# Tuning a minibinder along the edge of a beta sheet

The target is a CarD-like/TRCF RNAP-interacting domain-containing protein from a Vulcanimicrobiota bacterium, possibly just one domain of it.

Target sequence: MSSMILEEGSKIFHSLHGLGTVESIEEKIVLGRPTRFTVSSFGDDGLKIMINLDRKDSMVRPVVETTEVPEIMQYLQSYELELPSKAPTRYTLNLNKLKTGDVFSLCEVIKSLTALSTRRKLSPKDQTMLEKSRRHLAEELGYVYQSDPGEMEARIDQACRFGFN

Starting binder, 86 residues: EELTLEEIIALLIVVEFNLNEDDLIFFKRIGDVIVLVFEDGDDVFVFIVDAEDGDIIEVTEYKASSADYEFHLDEDDGEVEFERVQ

Predicted structure:
Amino acid sequence: MSSMILEEGSKIFHSLHGLGTVESIEEKIVLGRPTRFTVSSFGDDGLKIMINLDRKDSMVRPVVETTEVPEIMQYLQSYELELPSKAPTRYTLNLNKLKTGDVFSLCEVIKSLTALSTRRKLSPKDQTMLEKSRRHLAEELGYVYQSDPGEMEARIDQACRFGFN
Amino acid sequence: EELTLEEIIALLIVVEFNLNEDDLIFFKRIGDVIVLVFEDGDDVFVFIVDAEDGDIIEVTEYKASSADYEFHLDEDDGEVEFERVQ
Repeated sequence: MSSMILEEGSKIFHSLHGLGTVESIEEKIVLGRPTRFTVSSFGDDGLKIMINLDRKDSMVRPVVETTEVPEIMQYLQSYELELPSKAPTRYTLNLNKLKTGDVFSLCEVIKSLTALSTRRKLSPKDQTMLEKSRRHLAEELGYVYQSDPGEMEARIDQACRFGFN
Repeated sequence: EELTLEEIIALLIVVEFNLNEDDLIFFKRIGDVIVLVFEDGDDVFVFIVDAEDGDIIEVTEYKASSADYEFHLDEDDGEVEFERVQ
């Protein structure tokens, strides 16, 4: 699909900032070309980001469909993937997964860092990444299910810990 | 004498976004992107630009305040973080 259909009030998910709301669609002339931007707000502080809609490598996607949530939760329960032992390599790998924008890649980051956290203290960067990623997914799924993000965050964490016995 | 792609991009941003060249406080290519930061009064604008074709990928607007702000650049992965210091 060449582009998503967005309008004022649409919910979107940014790979690094989580759930946001489209406030307007604006056109600017860049290098002589008309280019469309969403002006969107993210987070509780309303961080404003203009995002180029005409690029395939944009860091936003539509929020997931309600019918996808059971599959997402099942994926969080799947086997842990092994992470590199070196923290900088692990951080870069996970950051690249987050930048794909794919919801299942987001789940992989959350699952694998949650599993690692049960065996050792995470590095500060990994701990922050886990906390942000889990909260972002919880906010997205909570929006989709019309449920409390805090409750959804607990459900996500519980799903990730399934089978750790 | 020809302008570089980076110089052309900065000039276009100044014109299209009604900024001033003197507001440019950071300007560097990091991997596949060019990062430009403008401080315009109470606003800070961070532009992420594709280094190959000059397209603007994203523009993030922060509100400056009496508190200081600090940019954290990771030279290895090109991540730009804007952190309020005080």

The binder lays its fourth strand alongside the target's sheet, with Ile57, Val59 and Glu61 pairing backbone to backbone with target Asn52, Met50 and Lys48. Its first helix rests on target Lys28, Ile29 and Leu31, while its Asp50, Asp53 and Asp55 gather around target Arg55.

All structures and outcomes here come from computation, not experiment. Each trial applies mutations to the running best binder and is judged against it.

## Trial 1: I57L and E58P

Binder Ile57 pairs with target Asn52 and leans on Arg55. Binder Glu58 hydrogen-bonds to target His14 and touches Ile49 and Ile51. Owing to these mutations, the predicted complex weakens drastically, and both are dropped. No reliable binding arrangement emerges, perhaps because proline distorts the pairing strand.

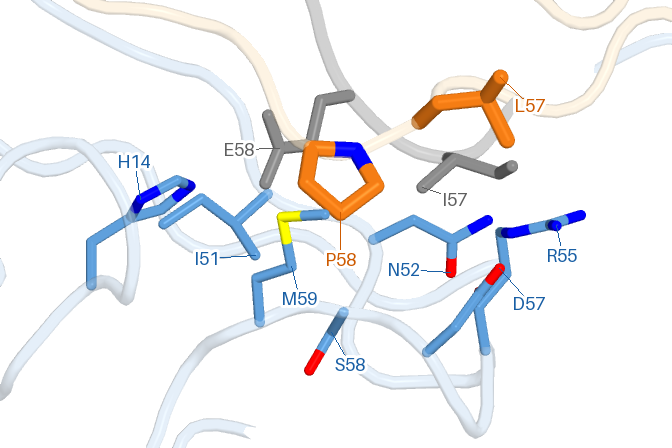
E58P and I57L near target His14, Asn52 and Arg55, with old side chains gray, new ones orange and target residues blue. Here and below, any dashes link polar atoms that lie close in one sampled model; some don't hold up in repeat predictions, and the text doesn't count them.

## Trial 2: T60L and D77H

Binder Thr60 touches target Leu47, while binder Asp77 only grazes target Tyr91, Leu95 and Lys99. The mutated binder should bind more avidly, according to the prediction, and becomes the running best. Leu60 adds target Ile49, and His77 settles against target Tyr91, Thr92 and Leu95, hydrogen-bonding to Thr92. Either could help by covering more nonpolar surface.

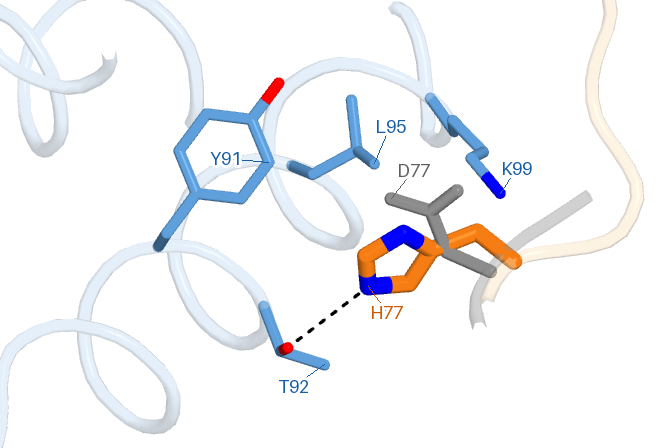
D77H beside target Tyr91, Thr92, Leu95 and Lys99.

## Trial 3: E58K and F82Y

Binder Glu58 holds target His14, and binder Phe82 skims target His17 and Lys132. In the model, the pair appears to compromise binding and is discarded. Tyr82 reaches target Leu47, but Lys58 keeps only target Ile49. Losing the histidine hydrogen bond is a plausible cost.

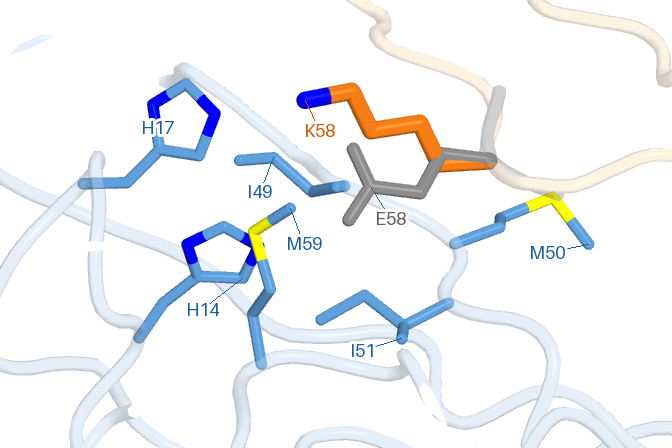
E58K near target His14, Ile49 and Ile51.

## Trial 4: I57Y and E58I

Binder Ile57 lies against target Arg55, next door to the Glu58 link with target His14. With these mutations, predicted binding is greatly diminished, so neither stays. Tyr57 gains a hydrogen bond to Arg55, and Ile58 still touches target Ile49 and Ile51. However, the His14 bond disappears, as does binder His77's bond to target Thr92. Nonpolar contact at 58 seems insufficient.

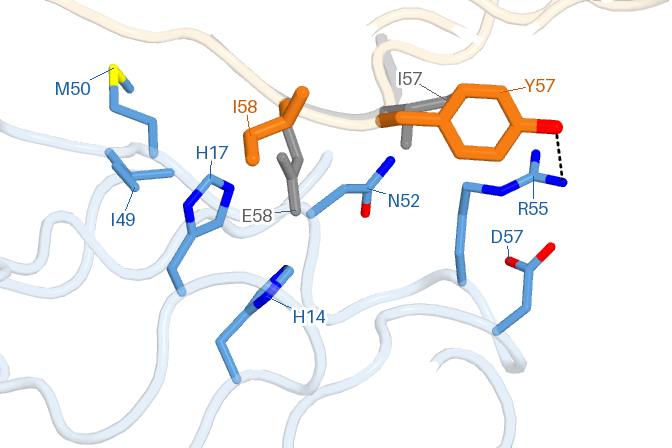
E58I and I57Y near target His14, Ile49, Asn52 and Arg55.

## Trial 5: D50Q, V59M and Y69V

Binder Asp50 forms a salt bridge with target Arg55, Val59 pairs with target Met50, and Tyr69 rests on target Leu47. What follows from changing all three is a predicted impairment, and the set is dropped. Met59 preserves the pairing, but Gln50 loses the salt bridge and Val69 loses steady contact. Binder Glu16 also releases target Lys28 and Ile29. Any of these losses might contribute.

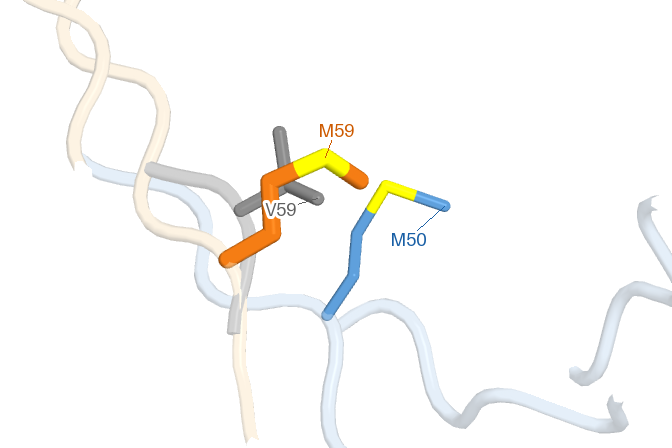
V59M beside target Met50.

## Trial 6: F17K, I56M and Y69M

Binder Phe17 touches target Lys28 and Met50, Ile56 touches target Val30 and Phe37, and Tyr69 touches target Leu47. The predicted affinity roughly equals that of the running best, which stands. Lys17 loses contact, but Met56 picks up Met50, Met69 retains Leu47, and binder Val14 reaches Val30 and Phe37. The new packing may offset the losses.

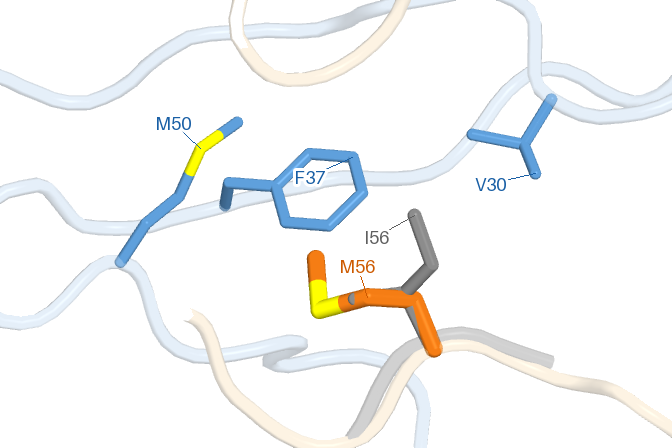
I56M among target Val30, Phe37 and Met50.

## Trial 7: L12S and F82V

Binder Leu12, in the first helix, rests on target Leu31, while Phe82 has little contact. Owing to this pair, the modelled complex strengthens, and both carry forward. Ser12 still touches Leu31 and now hydrogen-bonds to its backbone, which may suit this target loop. Val82 remains peripheral, and binder Asp53 gains a backbone hydrogen bond with target Arg33. The two mutations' contributions cannot be separated.

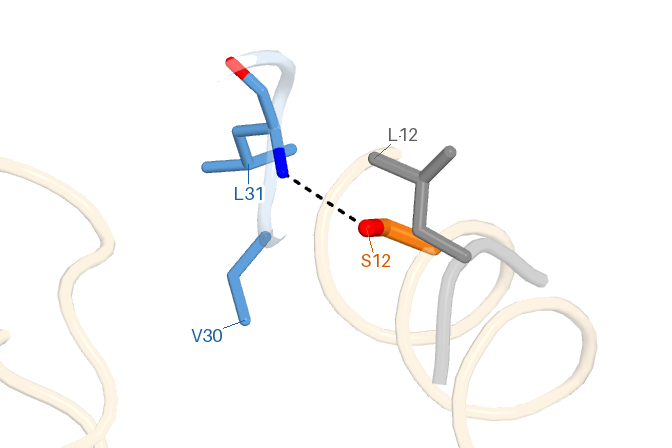
L12S beside target Val30 and Leu31.

## Trial 8: I57S and R84Y

Binder Ile57 leans on target Arg55, and binder Arg84 touches target Gly43 and forms a salt bridge with Asp44. This variant is expected to bind about as avidly as the running best and is not adopted. Ser57 keeps the strand pairing and trades packing for a hydrogen bond to Arg55, while Tyr84 shifts to target Asp45. These may be even exchanges.

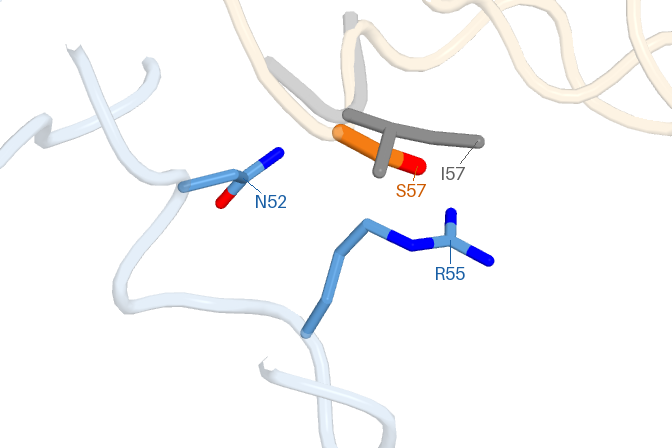
I57S beside target Asn52 and Arg55.

## Trial 9: I57L, E61Q and K63D

All three sit on the binder's fourth strand: Ile57 pairs with target Asn52, Glu61 pairs with target Lys48, and Lys63 has no lasting contact. In the computation, the trio appears to boost binding and becomes the running best.

Both pairings persist, Asp63 brushes target Gly46, and binder Glu83 gains a salt bridge with target Lys132. These local contacts hardly explain the gain. Leu57 is evidently tolerated, which points to proline as the problem in trial 1.

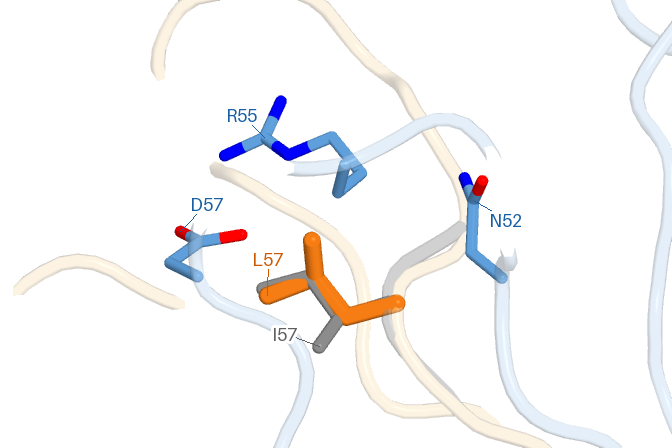
I57L near target Asn52, Arg55 and Asp57.

## Trial 10: L5F, A10T and N20S

Binder Leu5 and Ala10 lie in the first helix and Asn20 in a loop, none steadily touching the target. With these mutations, modelled binding appears unaffected, and the running best stands. The replacements also stay clear of the interface, which probably explains the result.

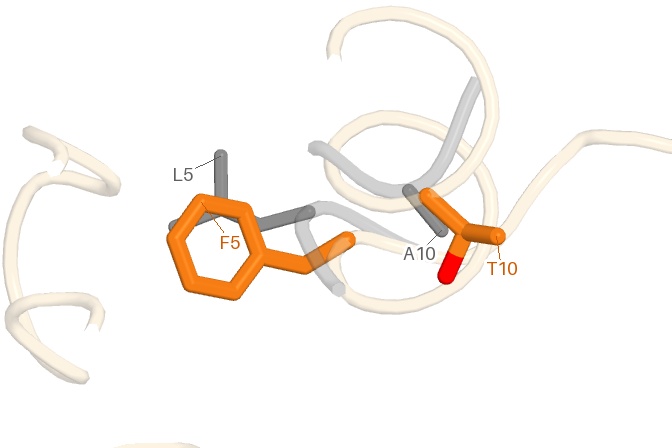
L5F and A10T, with no target residue close enough to draw.

## Trial 11: L57F and E58S

Binder Leu57 contacts target Asn52 and Arg55, while Glu58 contacts target His14, Ile49 and Ile51. What follows from replacing both is a predicted impairment, so neither is kept. Phe57 retains leucine's contacts, but Ser58 merely brushes target Ile49 and Met50. Serine is probably too short to reach His14.

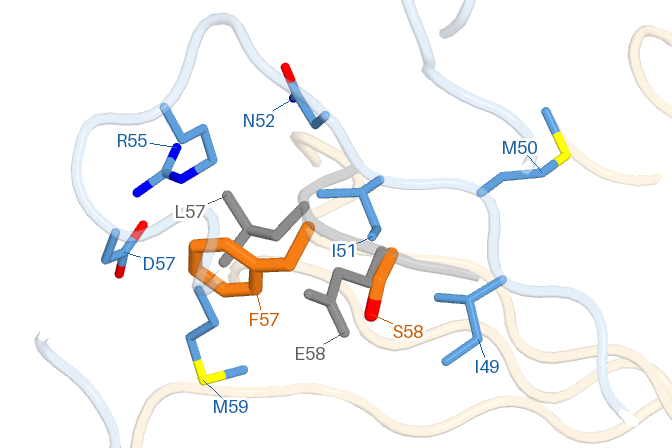
L57F and E58S near target Ile49, Met50, Asn52 and Arg55.

## Trial 12: I9V and E58M

Binder Ile9, in the first helix, grazes target Leu31, and Glu58 bonds to target His14. The computed affinity of this variant trails that of the running best, which stays. Val9 sits against Leu31, while Met58 touches only target Ile49. Methionine has the length of glutamate but no carboxylate, suggesting that reach alone is not enough.

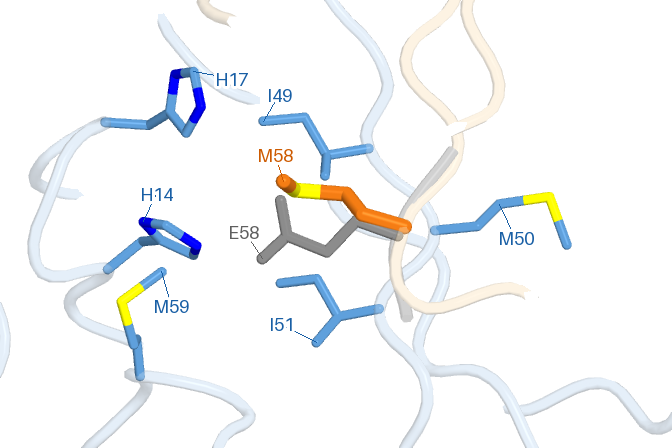
E58M near target His14, Ile49 and Ile51.

## Trial 13: Y62L and E81H

Binder Tyr62 rests on target Leu47, and binder Glu81 skims target Tyr91. Owing to these mutations, the predicted complex weakens, and they are discarded. Both new residues keep the old contacts, so the cause is unclear. It may be indirect: binder Leu60 leaves target His17, Tyr69 leaves target Gly46, and Arg84 switches from target Asp44 to Asp45.

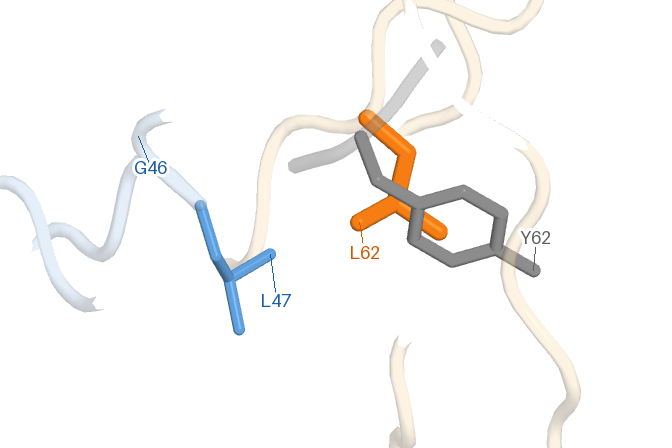
Y62L beside target Gly46 and Leu47.

## Trial 14: I9V and D53T

Binder Ile9 is barely in reach of target Leu31. Binder Asp53, in a loop, has a backbone hydrogen bond with target Arg33 and a salt bridge with Arg55. The variant is predicted to bind about as avidly as the running best, which is retained. Val9 touches Leu31, and Thr53 keeps only the backbone bond. Binder Asp50 and Asp55 may supply enough charge for Arg55.

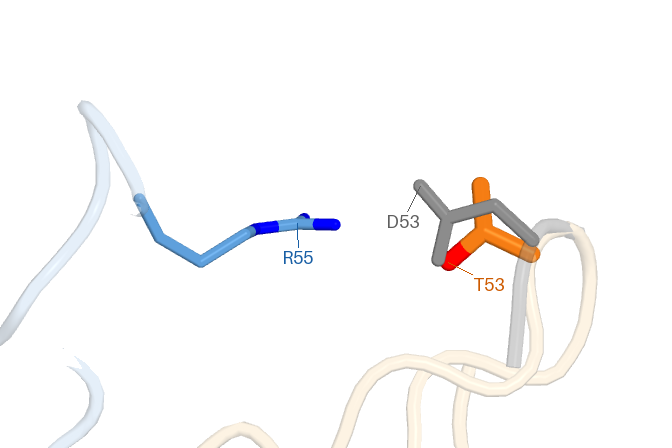
D53T beside target Arg55.

## Trial 15: I9V and L19F

Binder Ile9 lies at the fringe of target Leu31, and loop residue Leu19 has no stable contact. In the model, the pair appears neutral and is set aside. Val9 again meets Leu31, while Phe19 finds no partner, so there seems little to gain.

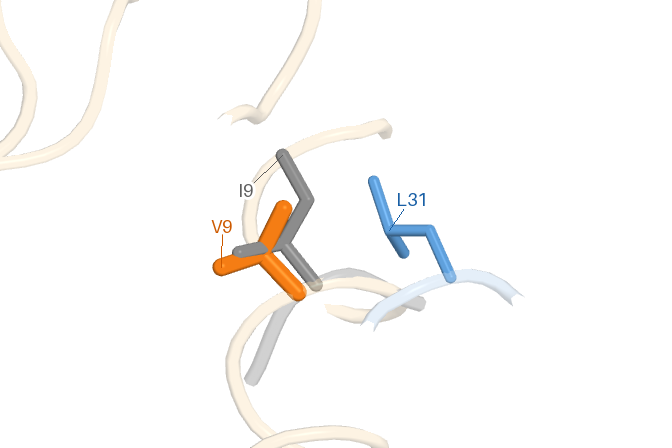
I9V beside target Leu31.

## Trial 16: F26Y and G78A

Binder Phe26, in the first strand, and Gly78, in the sixth, make no steady target contact. With these mutations, predicted binding appears unaffected, and neither is adopted. The added hydroxyl and methyl groups presumably lie too far from the target to matter.

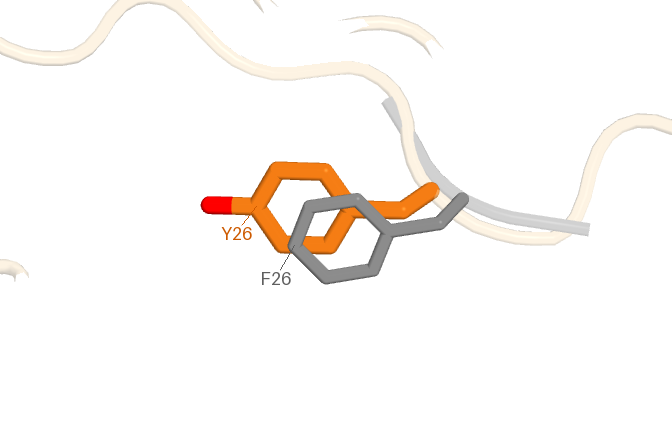
F26Y, with no target residue near enough to show.

## Trial 17: I56Y, Y62V and E79F

Binder Ile56 touches target Val30 and Phe37, Tyr62 touches target Leu47, and Glu79 forms a salt bridge with target Lys99. What follows from the three changes is a severe predicted impairment, and all are dropped.

Tyr56 and Val62 keep their partners, but Phe79 abandons Lys99 for target Leu16 and Leu95. Despite new polar contacts elsewhere, binder Ser12 loses its bond to target Leu31 and Glu58 leaves target Ile51. The added bulk or lost charge may shift the whole binder.

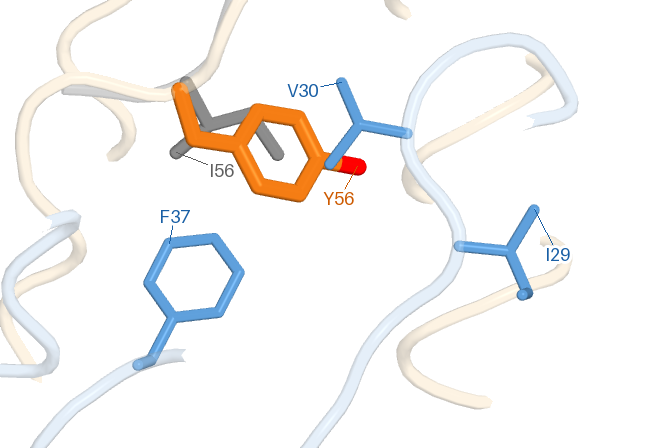
I56Y among target Ile29, Val30 and Phe37.

## Trial 18: E1H and I9V

Binder Glu1 is free of the target, and Ile9 grazes target Leu31. The predicted affinity about equals that of the running best, which remains. His1 makes no steady contact, and Val9 rests on Leu31. The repeated neutrality of variants carrying I9V implicates E58M in trial 12.

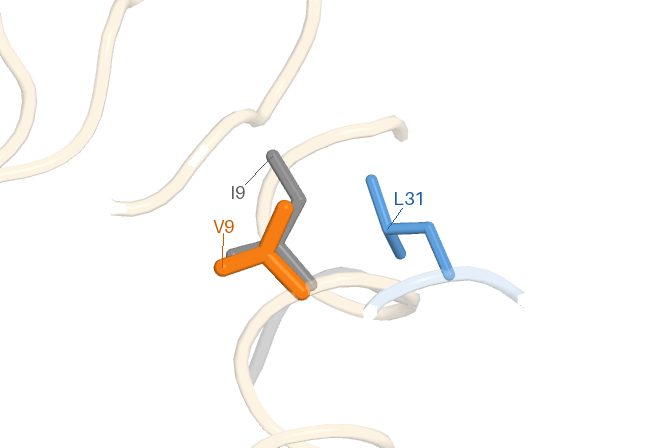
I9V next to target Leu31.

## The resulting design

The overall best comes from trial 9 and carries L12S, I57L, T60L, E61Q, K63D, D77H and F82V. It is predicted to bind far better than the start, with a confidently modelled interface.

Final binder: EELTLEEIIALSIVVEFNLNEDDLIFFKRIGDVIVLVFEDGDDVFVFIVDAEDGDILEVLQYDASSADYEFHLDEDHGEVEVERVQ

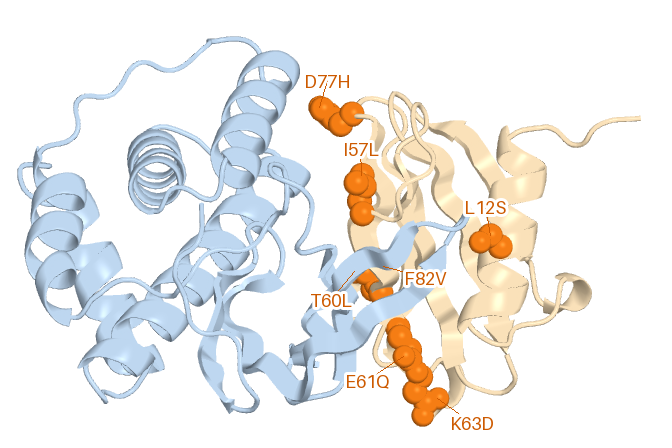
The final complex, with the target pale blue, the binder pale orange and side chains that differ from the start as orange spheres.

## What this target wants

The predictions favor an intact edge strand, with binder positions 57, 59 and 61 paired to target Asn52, Met50 and Lys48. Position 57 accepts isoleucine, leucine or serine. Glutamate is preferred at 58, probably because it both bonds to target His14 and packs against Ile49 and Ile51. Every variant replacing it fared worse, though each carried another mutation.

Around that strand, the models favor nonpolar side chains at binder 56 and 60, facing target Val30 and Phe37 on one side and Leu47 and Ile49 on the other, with tyrosines at 62 and 69 covering Leu47. Binder Ser12 suits the backbone of target Leu31, and His77 suits the helical patch around target Thr92, although both arrived with companion mutations.

Acidic binder residues complement the target's positive charges: Asp50 and Asp55 at Arg55, Asp74 at Lys125, Glu79 at Lys99 and Glu83 at Lys132. The charge on binder Asp53 looks dispensable.

The predictions argue against proline in the pairing strand, against giving up Glu58, and against combining aromatics at 56 and 79 with a smaller residue at 62.